# Mutating a minibinder against a DUF6881 domain-containing protein

The target is a DUF6881 domain-containing protein from an unclassified Mesorhizobium.

Target sequence: MRYLKVMSNLNQDDVPVTTFHEVDDDDFESRKIEIYPDSTIEMASYGMQTKESGLSPEKFEAIDEINALQGFDAAEMAKEEFERQWDLASNYIRNK

Starting binder sequence: SREELLRRFLRLMEPAERDPSALEAIVEIFRLKREGKLPPASIRLRRFRRLFRVLVEEEGVPEEAADLFYEVVSDKELAERALRRYERVLRR

The two are predicted to dock like this:
């Protein structure tokens, strides 16, 4: 398992400002959190997803590939920070 | 093979070629790919899901075309070939 944070400065309604990813050893994401410019949050995991989200069917790109794109910045993050973000997002969704 | 992938993709997407609006939306995605500005697969999912809902529900594109779209878009050479075809179709 590896954990990634991706940030975007594209300012488009259908592109998240921030995403957090849990990626398995086969390079498929197993959990994802998306934060959009209007501050809405979407989540996905195996067997559960919010209405406007879902897990990607494609292998997750290397950090270098994401960082080569204009307007994106990707870095690894600690597992415990991902879990904290996951809990915050879950509480957000439950309390809407 | 990559050639078979592209041929099957283009065949399944053929219904969208009759609608200039739908085709312009497809071309925009491939132009972003050419320019190195297309978001990563996981991050562009909302845009792709919205596009394919329209293509399937309104243009008669088969649902299976979505998986091929992801594969074609991810391949730099195939994406460029698809873009060149669609640009020709838009001009008639």
């Amino acid at each position: 398992m590896r954990y990634l944070k991706v940030m975007s400065n594209l300012n488009q309604d259908d592109v998240p400002v921030t995403t957090f990813h849990e990626v398995d050893d086969d390079d498929f994401e197993s959990r994802k959190i998306e934060i959009y410019p209007d501050s809405t949050i979407e989540m996905a995991s195996y067997g559960m997803q919010t209405k406007e989200s879902g897990l990607s069917p494609e292998k997750f790109e290397a950090i270098d590939e994401i960082n080569a794109l204009q307007g994106f910045d990707a870095a690894e993050m600690a597992k415990e920070e991902f879990e904290r973000q996951w809990d915050l997002a879950s509480n957000y969704i439950r309390n809407k | 093979s990559r050639e078979e992938l592209l041929r099957r993709f283009l065949r399944l997407m053929e219904p969208a070629e009759r609608d200039p609006s739908a085709l312009e939306a497809i071309v925009e995605i491939f132009r972003l790919k050419r320019e190195g500005k297309l978001p990563p697969a996981s991050i562009r999912l909302r845009r792709f899901r919205r596009l394919f809902r329209v293509l399937v529900e309104e243009e008669g594109v088969p649902e299976e075309a979505a998986d091929l779209f992801y594969e074609v878009v991810s391949d730099k050479e195939l994406a460029e070939r698809a873009l060149r075809r669609y640009e020709r179709v838009l001009r008639r």

Every structure and binding outcome here comes from prediction, and none has been measured.

1. P39→L/A41→K is predicted to weaken binding. In the starting design, the binder's loop residue P39 rests on target F72, while A41, in helix 3, lies against target E58 and hydrogen-bonds through its backbone to E61. The mutant cannot be placed reliably on the target, so its contacts are unknown. Losing proline's rigidity or crowding the alanine site could each be responsible.

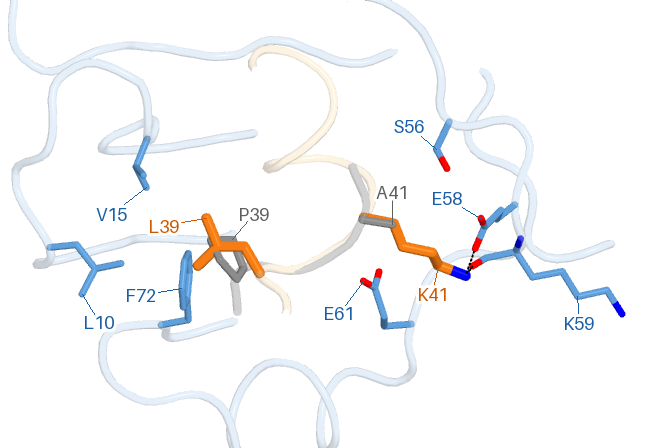
P39→L/A41→K near target V15, E58, E61 and F72, with old side chains in gray, new ones in orange and target residues in blue. The close-ups each come from a single predicted structure, whose polar contacts are dashed; the description keeps to bonds found in a majority of the models.

2. From what the model says, L38→Y/R46→N likely diminishes binding greatly. The binder's loop residue L38 only grazes target L69, but R46, in helix 3, lies against target D14, Y36 and E52 and forms salt bridges with E42 and E52. No dependable pose emerges. A short, neutral asparagine cannot replace those bridges, which makes it the natural suspect, though the tyrosine may contribute.

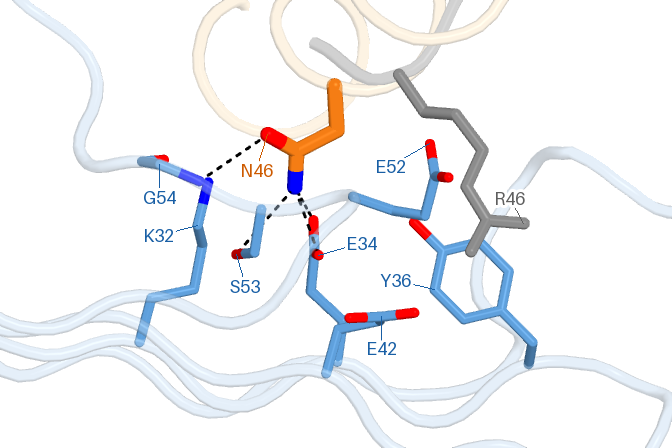
R46→N with target Y36, E42 and E52.

3. L45→A/R50→L likely makes a poorer binder than the running best. In binder helix 3, L45 brushes target K32 and the G54 to S56 loop, and R50 forms a salt bridge with target E52. The mutant's placement is uncertain. It gives up both nonpolar bulk and a positive charge, and the two costs cannot be separated.

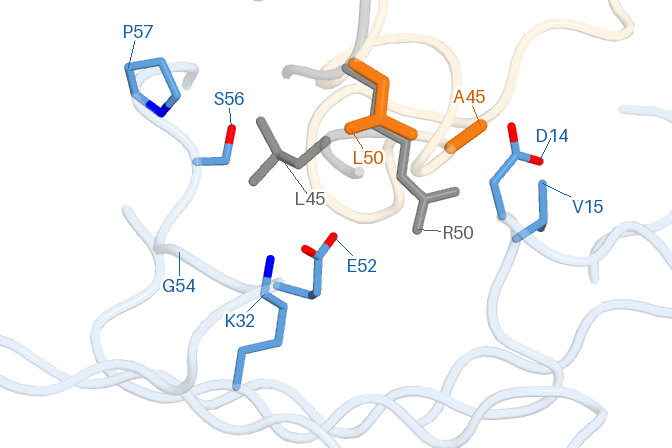
L45→A/R50→L laid onto the earlier design's pose, with target K32, E52, G54 and S56.

4. The likely effect of P40→K/R49→M is that binding gets weaker. The binder's loop residue P40 sits on a hydrophobic patch of target I66, L69 and F72, and R49, in helix 3, hydrogen-bonds to the backbone of target S53. Again the model settles on no trustworthy pose. A charged lysine seems ill suited to that patch, and methionine cannot donate arginine's hydrogen bond, so either could matter. The starting design remains the running best.

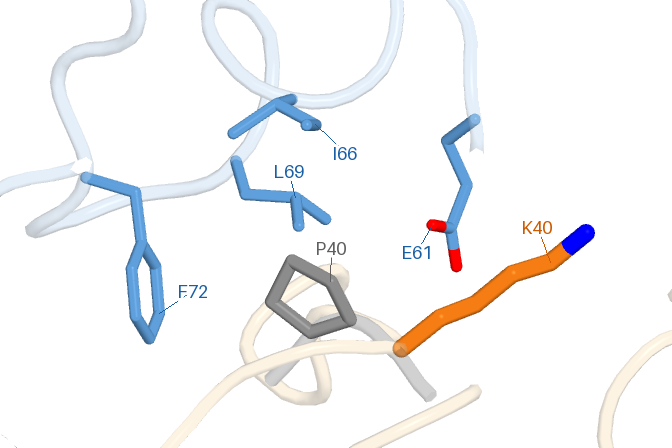
P40→K laid onto the earlier design's pose, with target I66, L69 and F72.

5. For I43→F/R47→K, the predicted verdict is an improved binder. Both positions lie in binder helix 3. I43 touches target V6, P16 and F72, whereas phenylalanine leaves P16, keeps V6 and F72, and reaches T19, H21 and F60. K47 preserves arginine's hydrogen bond to target Q12 and salt bridge with D14.

Nearby, binder R46 gains a hydrogen bond to the target's D13 backbone, while P39 and P40 lose some hydrophobic contacts. The aromatic ring plausibly fills its largely nonpolar pocket better, but neither mutation is tested alone. Both are carried forward.

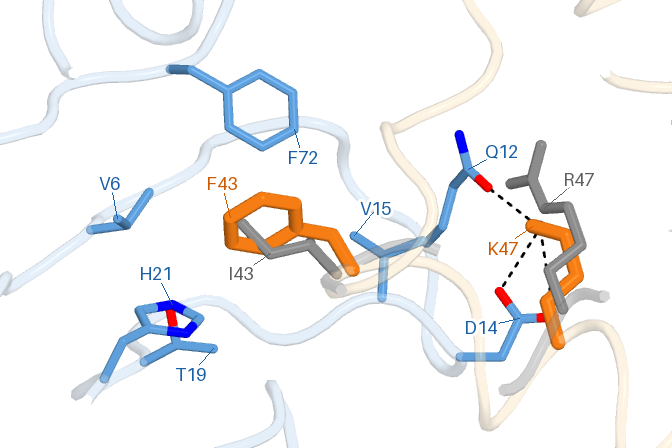
I43→F/R47→K with target V6, Q12, D14, T19, H21 and F72.

6. Versus the running best, the K47→M mutant is probably the weaker binder. Methionine still lies against target D14 but loses the salt bridge to it and the hydrogen bond to target Q12. Since the two side chains are similar in size, the likely lesson is that this position needs its charged, hydrogen-bonding tip. K47 stays.

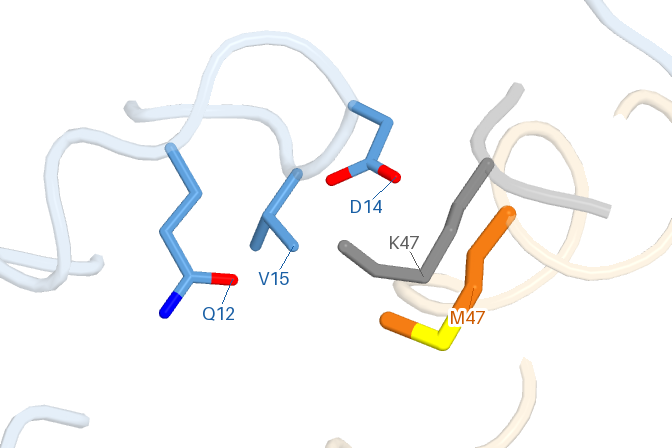
K47→M with target Q12, D14 and V15.

7. L45→I is predicted to improve binding. In the running best, binder L45 packs against target G54, and isoleucine extends that contact to S53. The residues are isomers, so the gain presumably comes from shape: a branch closer to the backbone may sit more snugly against this target loop. I45 joins the running best.

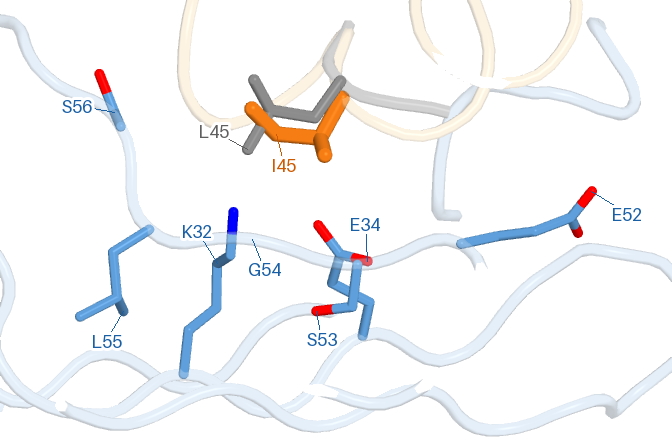
L45→I beside target S53 and G54.

8. According to the model, R49→A likely has no effect on binding. Binder R49 lies against target E52 and S53 and hydrogen-bonds to the S53 backbone, while alanine makes no lasting contact. A visible hydrogen bond can evidently be dispensable, perhaps because holding a flexible arginine still costs about as much as the bond returns. R49 is retained.

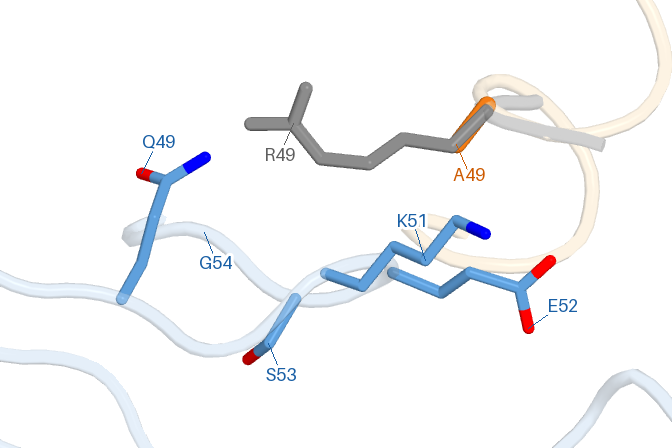
R49→A beside target E52 and S53.

9. R49→S/R50→Y likely makes a much poorer binder than the running best. Neither new side chain holds on to the target, so binder position 49 loses its contacts with target E52 and S53, and position 50 its salt bridge with E52. Binder F43 also slips off target F60. Because alanine is tolerated at 49, suspicion falls on replacing R50, although serine is not alanine and the tyrosine is not tested alone.

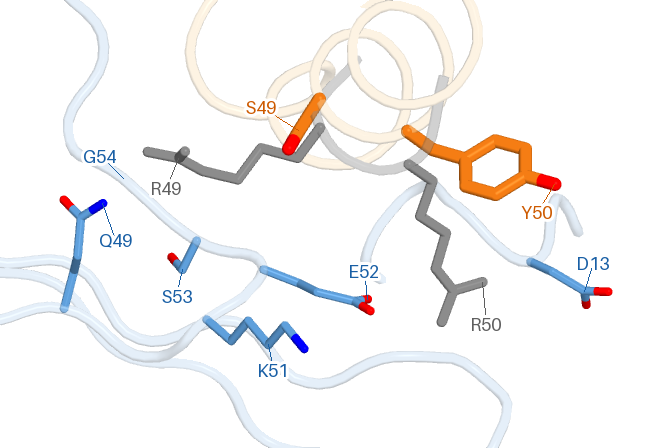
R49→S/R50→Y near target D13, E52 and S53.

10. The likely effect of R46→Y is that binding gets weaker. Binder R46 forms salt bridges with target E42 and E52 and hydrogen bonds to T40 and the D13 backbone. Tyrosine instead lies against target V15, P16 and E34 and hydrogen-bonds to K32 and E34. The pose shifts, and binder F43 loses target H21. The new contacts apparently cannot make up for removing a positive charge from an acidic site.

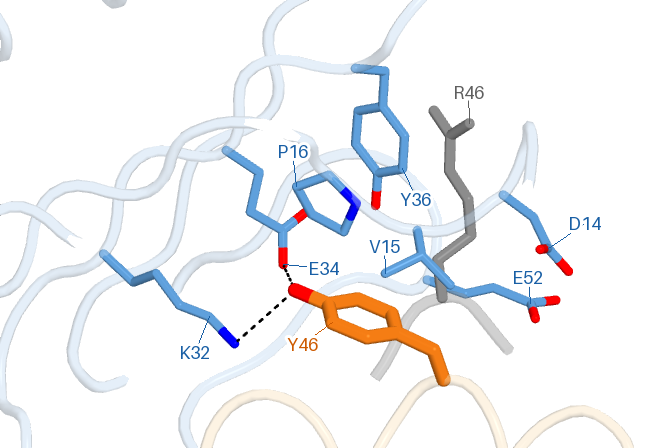
R46→Y with target V15, P16, K32, E34 and E52.

11. For S42→M, the predicted verdict is a severely impaired binder. S42, in binder helix 3, hydrogen-bonds to target E29 and K32 and touches F60. Methionine keeps the backbone hydrogen bond to K32 and packs against target H21, F60 and I66, but the hydroxyl's bonds are gone, and binder F43 loses F60. The larger side chain seems both to leave polar partners unsatisfied and to intrude on its neighbor's pocket.

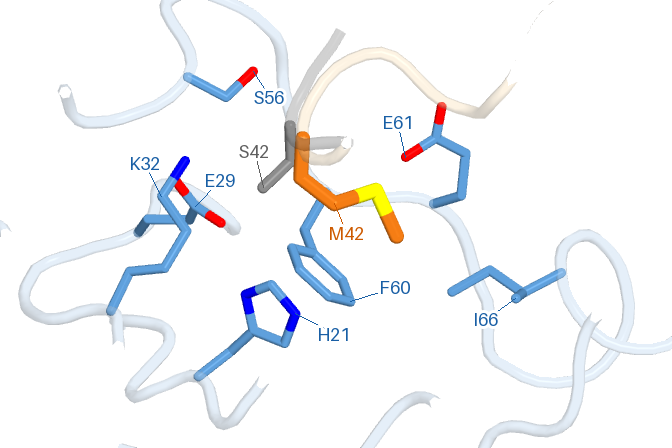
S42→M with target H21, E29, K32, F60 and I66.

12. Versus the running best, the R53→Q mutant is probably an equally good binder. R53, in binder helix 3, forms a salt bridge with target E52 but also sits near the positive target K51. Glutamine engages neither. The lost attraction and the relieved repulsion may roughly cancel, or both may be weak. R53 stays.

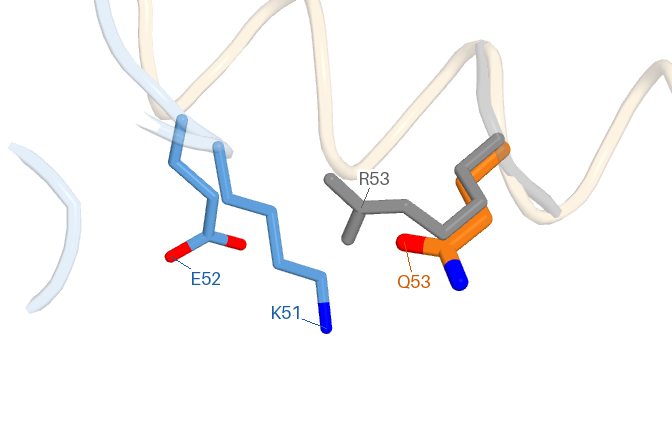
R53→Q near target K51 and E52.

13. S42→I is predicted to weaken binding greatly. Isoleucine packs against target H21 and F60 but loses the hydrogen bonds to E29 and K32, including the backbone one that methionine keeps. Binder F43 also loses contact with both H21 and F60. Two differently shaped hydrophobic residues now fare badly here, which suggests that the site calls for something small and polar.

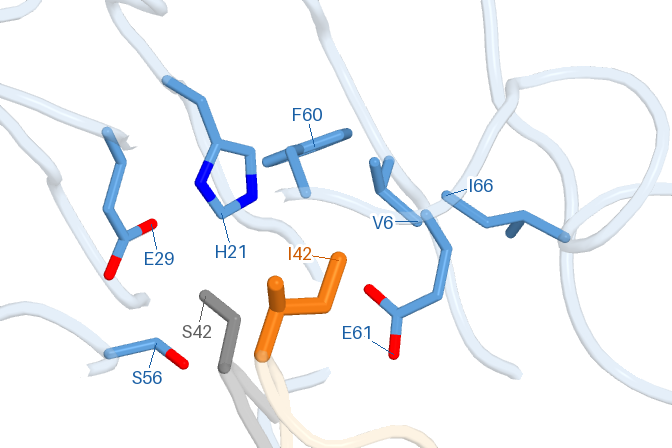
S42→I with target H21, E29 and F60.

14. From what the model says, Y70→I likely enhances binding. Y70, in binder helix 4, touches target P57 and E58 in the starting design but has no persistent contact in the running best. Isoleucine only skims those same residues, while binder P39 and R49 lose packing against target V15 and S53, respectively. The contacts do not explain the gain. I70 is carried forward.

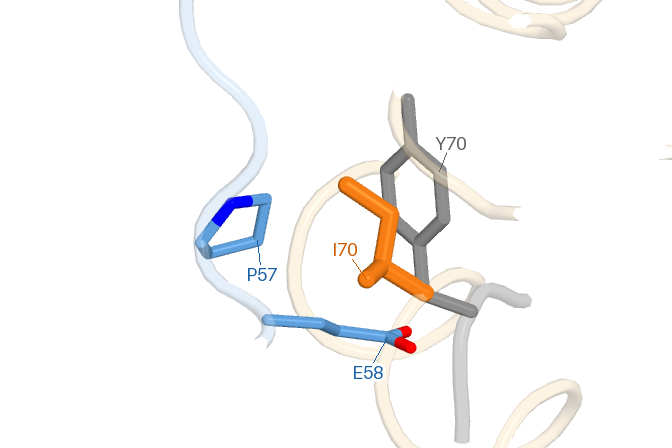
Y70→I near target P57 and E58.

15. R53→Q, now in the binder carrying I70, is likely on par with the running best. As in mutant 12, glutamine gives up both the salt bridge with target E52 and the unfavorable approach to target K51. The change in helix 4 does not appear to alter that balance, and R53 remains.

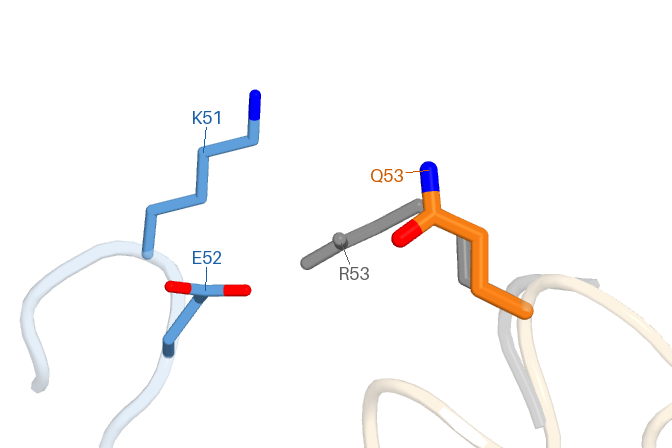
R53→Q with target K51 and E52.

16. The likely effect of R46→Q is that binding gets much weaker. Glutamine still lies against target D14, Y36 and E52 and hydrogen-bonds to E52. However, the salt bridges with E42 and E52 disappear, as do the hydrogen bonds to T40 and the D13 backbone, and binder R50 loses a salt bridge with target D13. With so much packing preserved, this mutant points to arginine's charge and reach as what matters, consistent with the asparagine and tyrosine results.

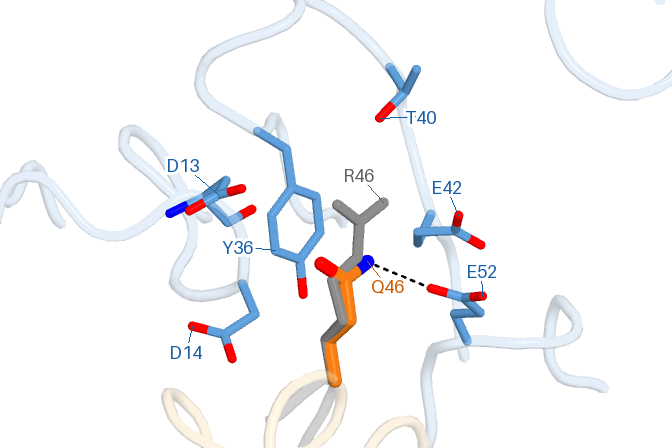
R46→Q with target D13, D14, Y36, T40, E42 and E52.

17. For R53→L, the predicted verdict is an equivalent binder. Leucine, like glutamine, drops the salt bridge with target E52, escapes the repulsion from target K51 and makes no stable contact of its own. Charged, polar and hydrophobic side chains all fare alike, so this binder position seems to contribute little overall. The running best is unchanged.

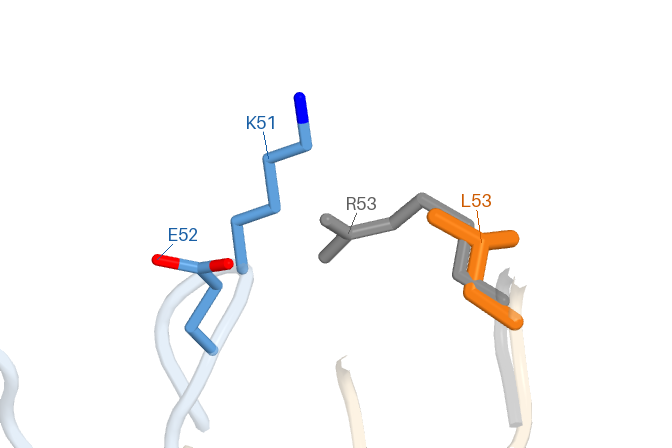
R53→L near target K51 and E52.

The best design overall is mutant 14, which carries I43→F/L45→I/R47→K/Y70→I. It is predicted to bind far better than the starting design, and its interface is modelled with confidence.

Final binder sequence: SREELLRRFLRLMEPAERDPSALEAIVEIFRLKREGKLPPASFRIRKFRRLFRVLVEEEGVPEEAADLFIEVVSDKELAERALRRYERVLRR

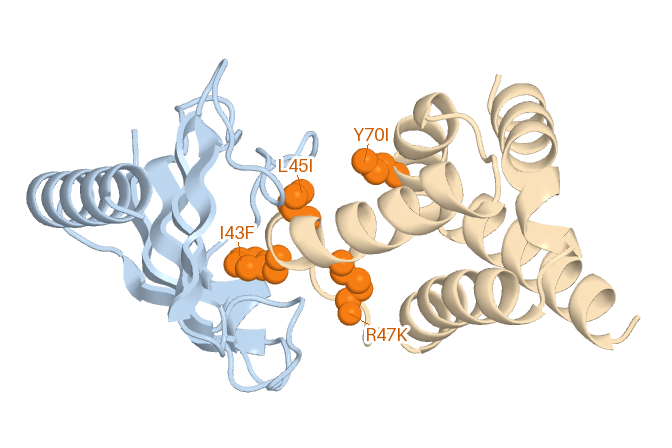
The whole final complex, with the target in pale blue, the binder in pale orange and the side chains that differ from the start as orange spheres.

The predictions favor a binder whose helix 3 presents positive charges to the target's acidic residues, next to a well-filled hydrophobic pocket. They favor arginine at binder position 46 for target E42 and E52, and a positive side chain at 47 for target Q12 and D14. Arginine at 50, facing target D13 and E52, also looks worth keeping, though it is only ever changed in double mutants.

Binder position 42 is best left a small, polar serine for target E29 and K32. Beside it, phenylalanine at 43 appears to suit the pocket of target V6, T19, H21, F60 and F72, with the caveat that it arrives together with K47. Isoleucine is preferred at 45, against target S53 and G54, and also at 70, for reasons that remain unclear. Binder position 49 tolerates alanine, and 53 accepts glutamine or leucine.

The changes to avoid are bulky hydrophobic residues at 42 and neutral ones at 46 or 47, even when they make contacts of their own. Binder positions 38 to 41 also call for caution, since every double mutant involving them is predicted to bind less well.